Engineer: The target is a GNAT family N-acetyltransferase from Methanomicrobiales.

Target sequence: MVLHIRTADTQDLPILLSLYRDMHDHDEAGEEELLKAWNEIMENPAIFPFILEVNSVPVSSCMFILIPNLSRGARPFGIIENVVTGKEFRNKGYGTALISHVLELAWKKNCYKVMLLSGRKSEAVFRFYEQAGFVRGEKEGFIAYPP

Starting minibinder: GDKKEEFLKALKELKEELEEEFEKLSKILKKEGASEKEIVAFFFVLSRRVRREVKERFKKFNPDPDVIDIIVRKFEVELYKYMRELFKALKEKK

Predicted starting complex, target first:
Amino acid sequence: MVLHIRTADTQDLPILLSLYRDMHDHDEAGEEELLKAWNEIMENPAIFPFILEVNSVPVSSCMFILIPNLSRGARPFGIIENVVTGKEFRNKGYGTALISHVLELAWKKNCYKVMLLSGRKSEAVFRFYEQAGFVRGEKEGFIAYPP
Amino acid sequence: GDKKEEFLKALKELKEELEEEFEKLSKILKKEGASEKEIVAFFFVLSRRVRREVKERFKKFNPDPDVIDIIVRKFEVELYKYMRELFKALKEKK
Repeated sequence: MVLHIRTADTQDLPILLSLYRDMHDHDEAGEEELLKAWNEIMENPAIFPFILEVNSVPVSSCMFILIPNLSRGARPFGIIENVVTGKEFRNKGYGTALISHVLELAWKKNCYKVMLLSGRKSEAVFRFYEQAGFVRGEKEGFIAYPP
Repeated sequence: GDKKEEFLKALKELKEELEEEFEKLSKILKKEGASEKEIVAFFFVLSRRVRREVKERFKKFNPDPDVIDIIVRKFEVELYKYMRELFKALKEKK
């Protein structure tokens, strides 16, 4: 069994979208909108779409956004979004391995913090992120949606 | 017939159809000199079509939805591998 973590390349769009179907609250956009968004992601140096492969098959993914910052000694910070592990690949530690790798990279990039918001609020989800090194309850999260 | 045998036959037929379609598409994309973005777009559309084909073809077996999802993922992984092999053949960098 070979585990490999890398950033996505252009060719990963179809398999990444396949994994996304297993994401909580997933909905599907049309092909044109998705291809446009994908091109924008691929061209943005602040966005890192990570993929974990098992034997060359993508099984888990998250998106890391590196944000330059003027405070905290001009240290950047990071945001993680779109965490997903394909449902047949869950409970094997792949999500934890992926998130831990992203955190290690963030620290090497001198981030002073990495944060995320979880829409799922089960104890299993809380344990998942805490095992990866996150602490919950440090800040209040506020979300606004379009009217 | 035997429900298991019919299921396996349907799976084999779909796999063969997809392999034939991939070969035809691969030849067209090579001949046309398709760009990387064009090839990704074709495989994206093909992957969504495969999902529809699996659901329609296996509907008569009244399968567990999780079984359908597994079948869909397996075909999507096969298409992903085919696409990556096509890019290698076109001498594009990974």

Analyst: Every structure and binding outcome here is computed, not measured.

Engineer: Which way does predicted affinity move with F43L/R73K?

Analyst: Sharply downward. The binder's Arg73, on helix 3, hydrogen-bonds to the target's Ser18, rests against Leu19 and forms salt bridges with Asp22 and Glu88. Lysine keeps only the salt bridges, so charge alone may not be enough. On helix 2, phenylalanine and leucine at 43 both just graze the target's Pro14. Either edit could be responsible.

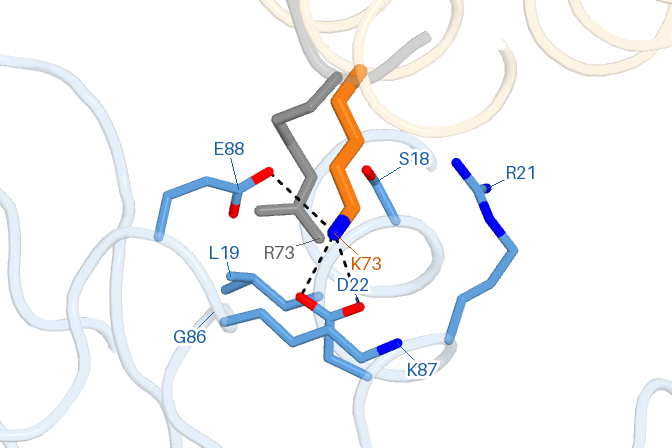
R73K beside the target's Ser18, Asp22 and Glu88, with the old side chain gray, the new one orange and target residues blue. Only one of the repeated predictions is pictured each time, with dashes for its possible hydrogen bonds; only those that persist from model to model count as bonds in the text.

Engineer: What happens to modelled binding if we go with E36D?

Analyst: It is roughly unchanged. The binder's Glu36, on helix 2, touches the target's Thr10 and hydrogen-bonds to Gln11. The shorter aspartate holds neither contact, which suggests they are dispensable. The starting design remains the running best.

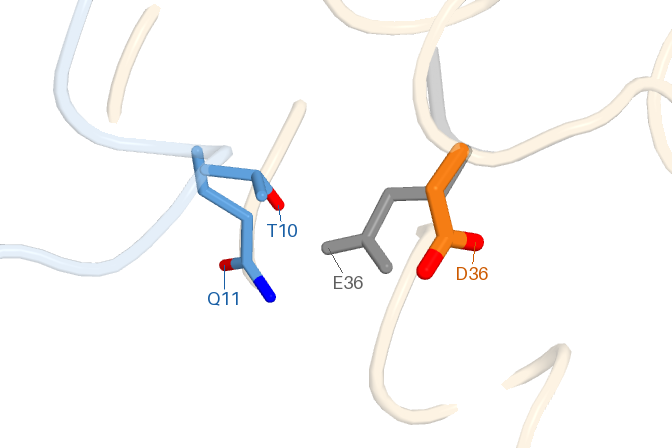
E36D with the target's Thr10 and Gln11.

Engineer: Characterise the predicted effect of D66L/R84D.

Analyst: Strongly unfavourable. The binder's Arg84, on helix 3, forms salt bridges with the target's Asp9 and Asp12 and hydrogen-bonds to Gln11. Aspartate loses those bonds and brings negative charge to an acidic patch, a plausible cause. Leu66 also gives up Asp66's salt bridge to the target's Lys87, so the blame may be shared.

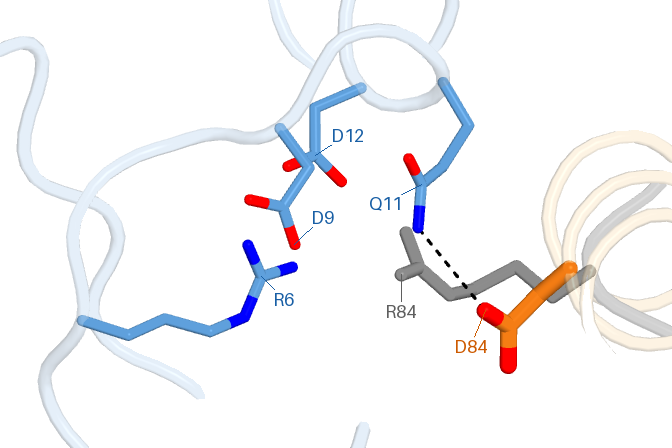
R84D with the target's Arg6, Asp9, Gln11 and Asp12.

Engineer: Is V45A a predicted upgrade over the running best?

Analyst: No, it's a sideways move. Valine and alanine at this helix 2 position both only brush the target's Glu31, so trimming the side chain seems to remove little of value.

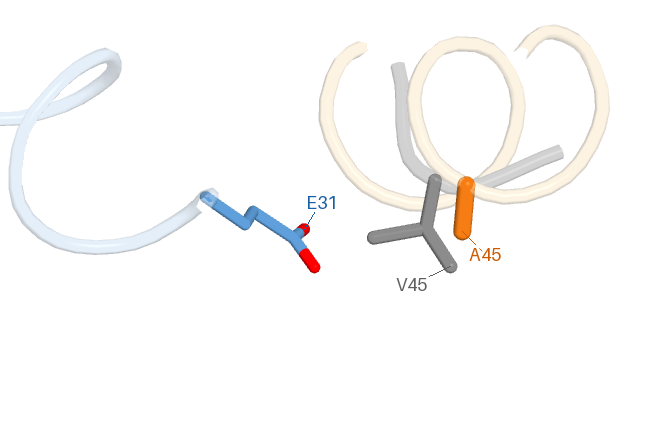
V45A with the target's Glu31.

Engineer: Where does computed affinity go with F43L/F87H?

Analyst: Far down. The binder's Phe87, on helix 3, lies against the target's Gln11, and histidine keeps that contact while adding a hydrogen bond. Leu43 still skims Pro14. Elsewhere, the binder's Ala41 loses the target's Leu35, among other shifts, but the contacts don't explain so large a drop. F43L is common to this mutant and the first, which makes it a suspect.

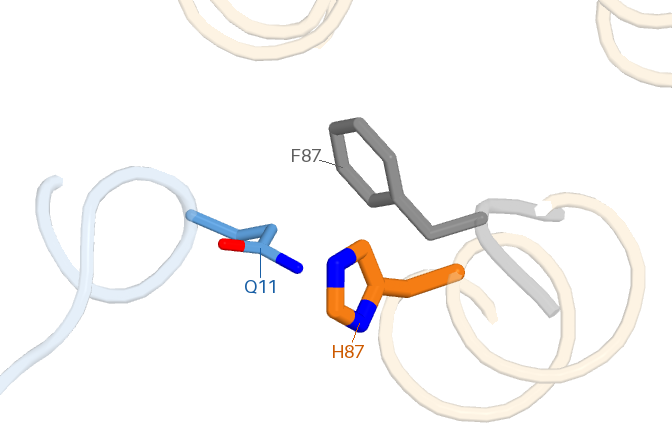
F87H with the target's Gln11.

Engineer: What is expected of binding with E36K/F43Y?

Analyst: It gets much weaker. The binder's Lys36 loses the hydrogen bond to the target's Gln11, though so did the harmless aspartate. Tyr43 actually sits more firmly against Pro14, while the binder's Tyr80 loses hold of the target's Asp12. The charge reversal could matter, or Phe43 may support the binder's own fold. The pair doesn't separate these possibilities.

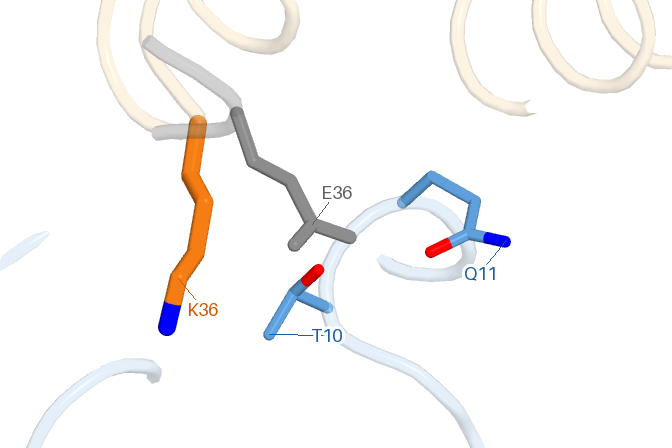
E36K with the target's Thr10 and Gln11.

Engineer: How would you characterise R51A/D66E in the predictions?

Analyst: Neutral: binding is about the same. The binder's Arg51, on helix 2, pairs with the target's Glu28 but also lies against the like-charged Arg21. Alanine removes attraction and repulsion together, and they may cancel. Glu66 drops the salt bridge to the target's Lys87, so that link also looks optional.

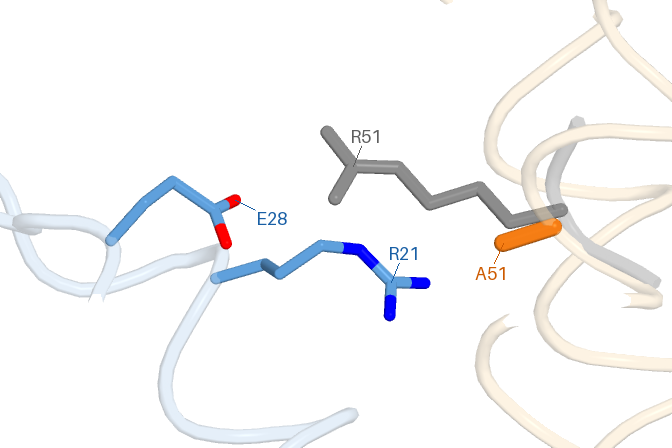
R51A with the target's Arg21 and Glu28.

Engineer: Does F87L rate as an upgrade in the models?

Analyst: No, it comes out level. Leucine lies against the target's Gln11 as phenylalanine does, so the binder apparently needs no aromatic ring at 87.

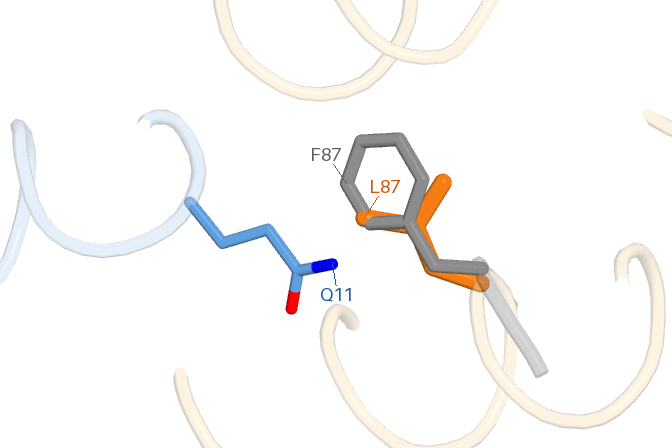
F87L with the target's Gln11.

Engineer: In which direction does R51Y/Y80F take predicted affinity?

Analyst: Downward. The binder's Tyr80, on helix 3, sets its ring against the target's Ile15 and Pro58 and hydrogen-bonds to Arg6 and Asp12. Phenylalanine keeps the nonpolar contacts but has no hydroxyl for those bonds. Tyr51 stays against the target's Arg21 and loses Glu28. Since the Ala51 mutant tolerates losing that salt bridge, the missing hydroxyl is the likelier cause.

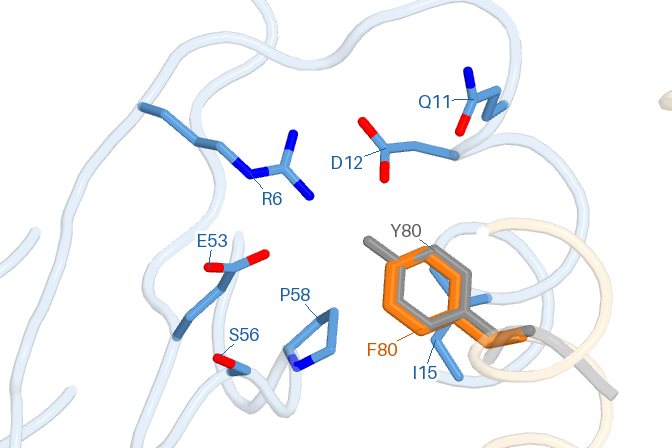
Y80F with the target's Arg6, Asp12, Ile15 and Pro58.

Engineer: And if we go with R73E, what happens to computed binding?

Analyst: It weakens greatly. Glutamate loses arginine's bonds to the target's Ser18, Asp22 and Glu88, and puts a negative charge beside Asp22. The binder's Lys74 picks up Glu88, apparently without making up the loss. As a lone edit, this ties the drop to position 73.

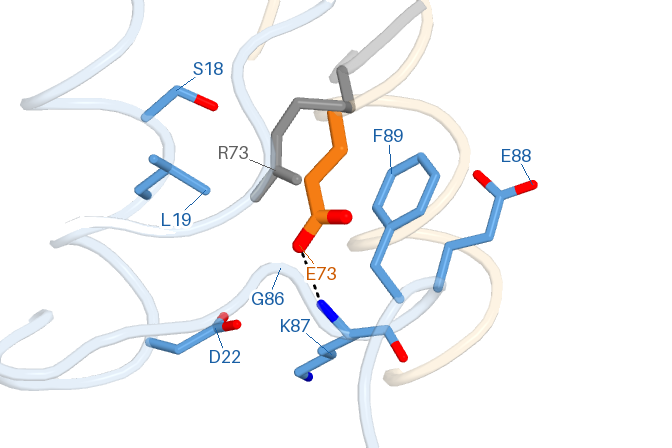
R73E with the target's Ser18, Leu19, Asp22 and Glu88.

Engineer: Characterise the expected effect of D66Y/R73T.

Analyst: Unfavourable by a wide margin. The binder's Thr73 hydrogen-bonds to the target's Arg21 but, short and uncharged, replaces none of arginine's bonds. Tyr66 trades the salt bridge with the target's Lys87 for simple contact. Given the other mutants at these positions, losing Arg73 probably matters more.

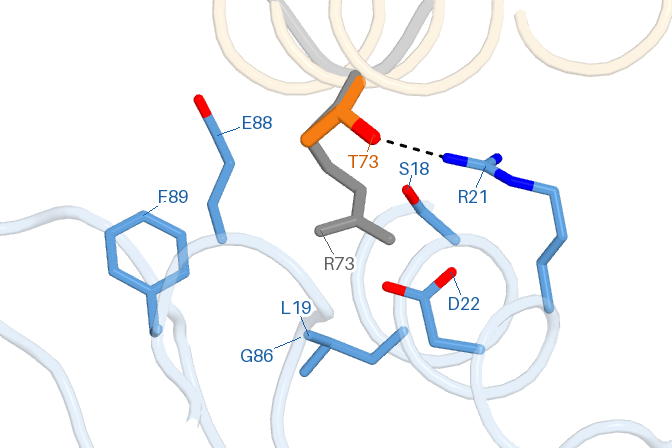
R73T with the target's Ser18, Arg21, Asp22 and Glu88.

Engineer: Is F44R/M83S predicted to beat the running best?

Analyst: No, it's a downgrade. The binder's Phe44, on helix 2, nestles among the target's Leu13, Leu17, Leu34 and Leu35. Arginine leaves those leucines for salt bridges with Glu28 and Glu31. On helix 3, Met83 covers the target's Gln11 and Pro14, whereas serine only grazes Pro14. Both edits give up nonpolar contact, which the new salt bridges seemingly cannot repay.

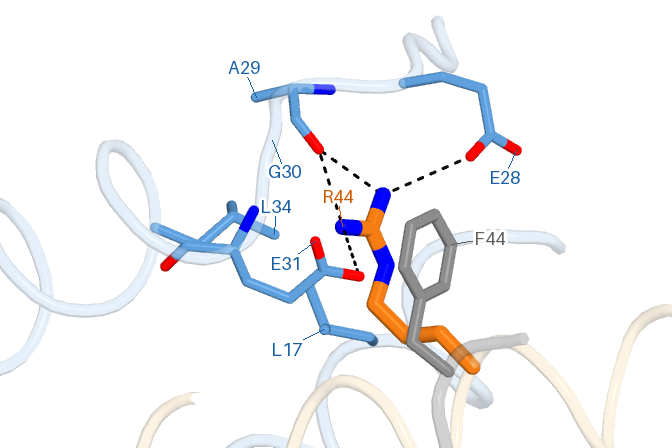
F44R with the target's Leu17, Glu28, Glu31 and Leu34, the old binder laid onto the new pose.

Engineer: Which way does modelled affinity move with S47Q/F87I?

Analyst: Upward. The binder's Ser47, on helix 2, hardly reaches the target's Pro14. The longer glutamine lies against it and hydrogen-bonds to its backbone. Ile87 keeps the contact with the target's Gln11. Because leucine at 87 is neutral, Gln47 is the likelier contributor, though neither edit appears alone. Both carry forward in the new running best.

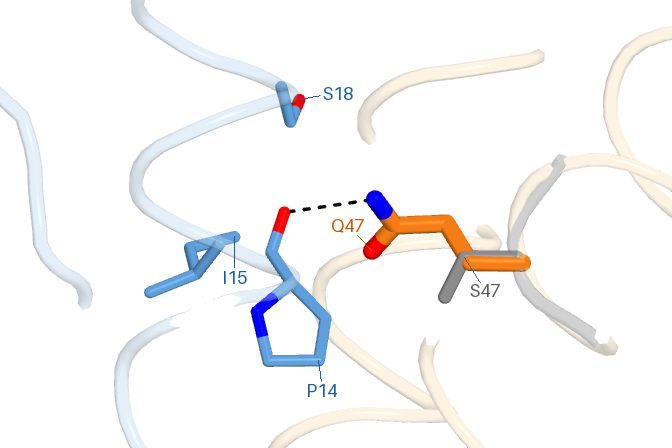
S47Q with the target's Pro14, Ile15 and Ser18.

Engineer: What happens to predicted binding if we add V77L/R84H?

Analyst: It gets far weaker. On helix 3, Leu77 keeps valine's contact with the target's Val57 and adds Ile15. His84 hydrogen-bonds to the target's Gln11, but it is shorter than arginine and mostly uncharged, and the salt bridges to Asp9 and Asp12 vanish. The Asp84 mutant loses them too, which points toward Arg84 without clearing Leu77.

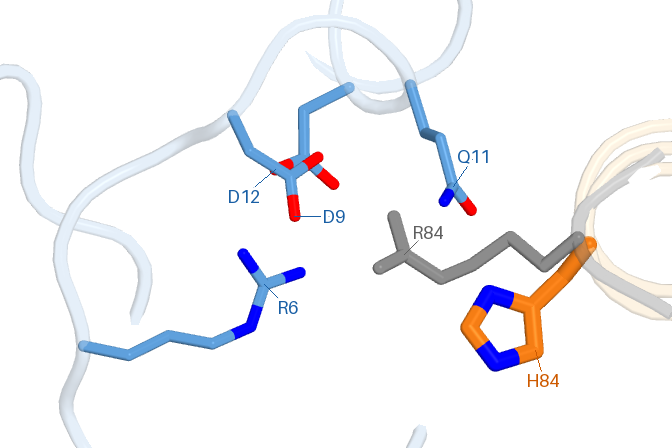
R84H with the target's Arg6, Asp9, Gln11 and Asp12.

Engineer: Characterise the computed effect of K81F.

Analyst: Neutral. The binder's Lys81, on helix 3, only brushes the target's Val57, while phenylalanine settles against both Ser56 and Val57. The added contact brings no evident benefit, so Lys81 stays.

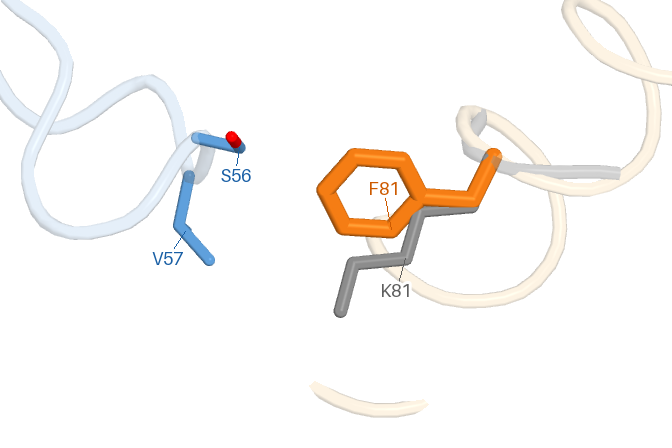
K81F with the target's Ser56 and Val57.

Engineer: Is F44I an expected upgrade over the running best?

Analyst: Yes, it's an upgrade. Isoleucine keeps the target's Leu13, Leu17, Glu31 and Leu35, gives up Leu34 and gains Pro14. The binder's Val40 now meets Pro14 as well. A compact, branched side chain may fit this hydrophobic patch better than a flat ring. F44I joins S47Q/F87I in the running best.

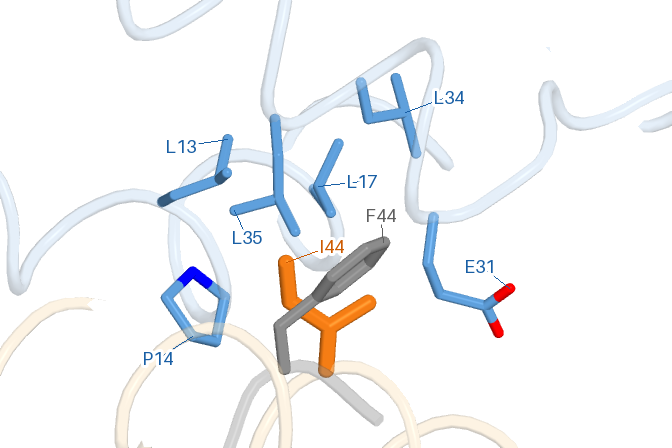
F44I with the target's Leu13, Pro14, Leu17, Glu31, Leu34 and Leu35.

Engineer: Where does predicted affinity head with R73K/E76P?

Analyst: Steeply down. Of arginine's contacts, the binder's Lys73 retains only the salt bridge to the target's Asp22. Pro76 still touches the target's Ser18 but loses Glu76's hydrogen bond to it and the salt bridge to Arg21. Proline may also distort helix 3, so either edit could be costly.

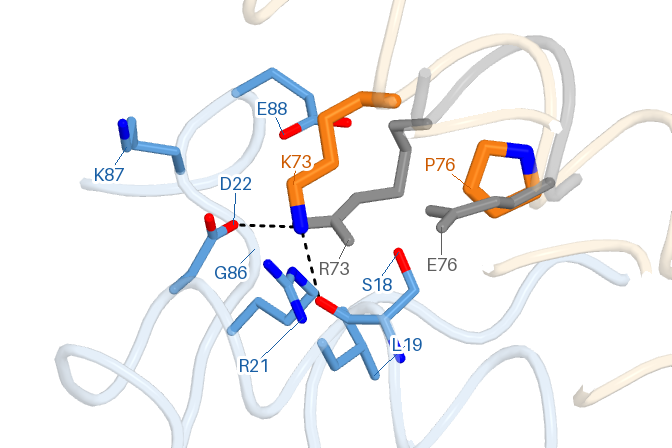
R73K/E76P with the target's Ser18, Arg21, Asp22 and Glu88.

Engineer: Which design is best overall?

Analyst: The one carrying F44I/S47Q/F87I. It is predicted to bind far better than the start, with a confidently modelled interface.

Final sequence: GDKKEEFLKALKELKEELEEEFEKLSKILKKEGASEKEIVAFFIVLQRRVRREVKERFKKFNPDPDVIDIIVRKFEVELYKYMRELIKALKEKK

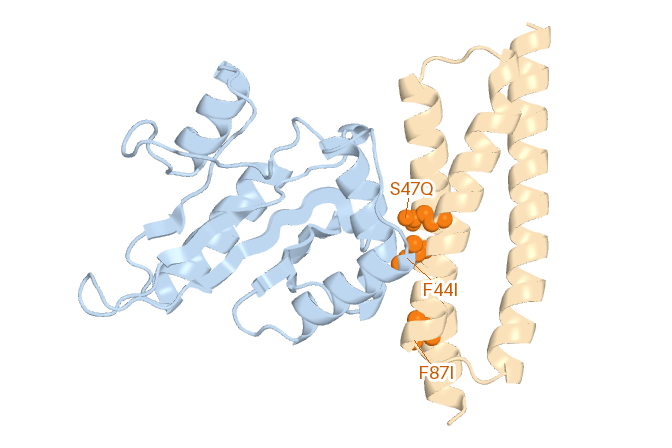
The final complex, with the target pale blue, the binder pale orange and side chains that differ from the start as orange spheres.

Engineer: What does this target want from a binder?

Analyst: On helix 2, the predictions favour a hydrophobic residue at 44 against the target's leucines, with isoleucine ahead of phenylalanine. They probably also favour glutamine at 47, reaching the backbone of the target's Pro14.

On helix 3, they favour arginine at 73, whose long side chain and guanidinium group link the target's Ser18, Asp22 and Glu88. Evidence from paired edits supports arginine at 84 for the target's Asp9 and Asp12, and tyrosine at 80 for Arg6 and Asp12. Glu76 and Met83 look worth keeping, though neither is changed alone. Binder positions 45, 51, 66 and 81 tolerate some change, 36 accepts aspartate, and 87 accepts leucine or isoleucine.

The predictions argue against acidic or shorter replacements for Arg73 and Arg84, even lysine at 73, and against charge at 44 or proline at 76. They also favour leaving Phe43 alone: it hardly meets the target, yet every mutant that changes it, always alongside another edit, is predicted to bind far worse.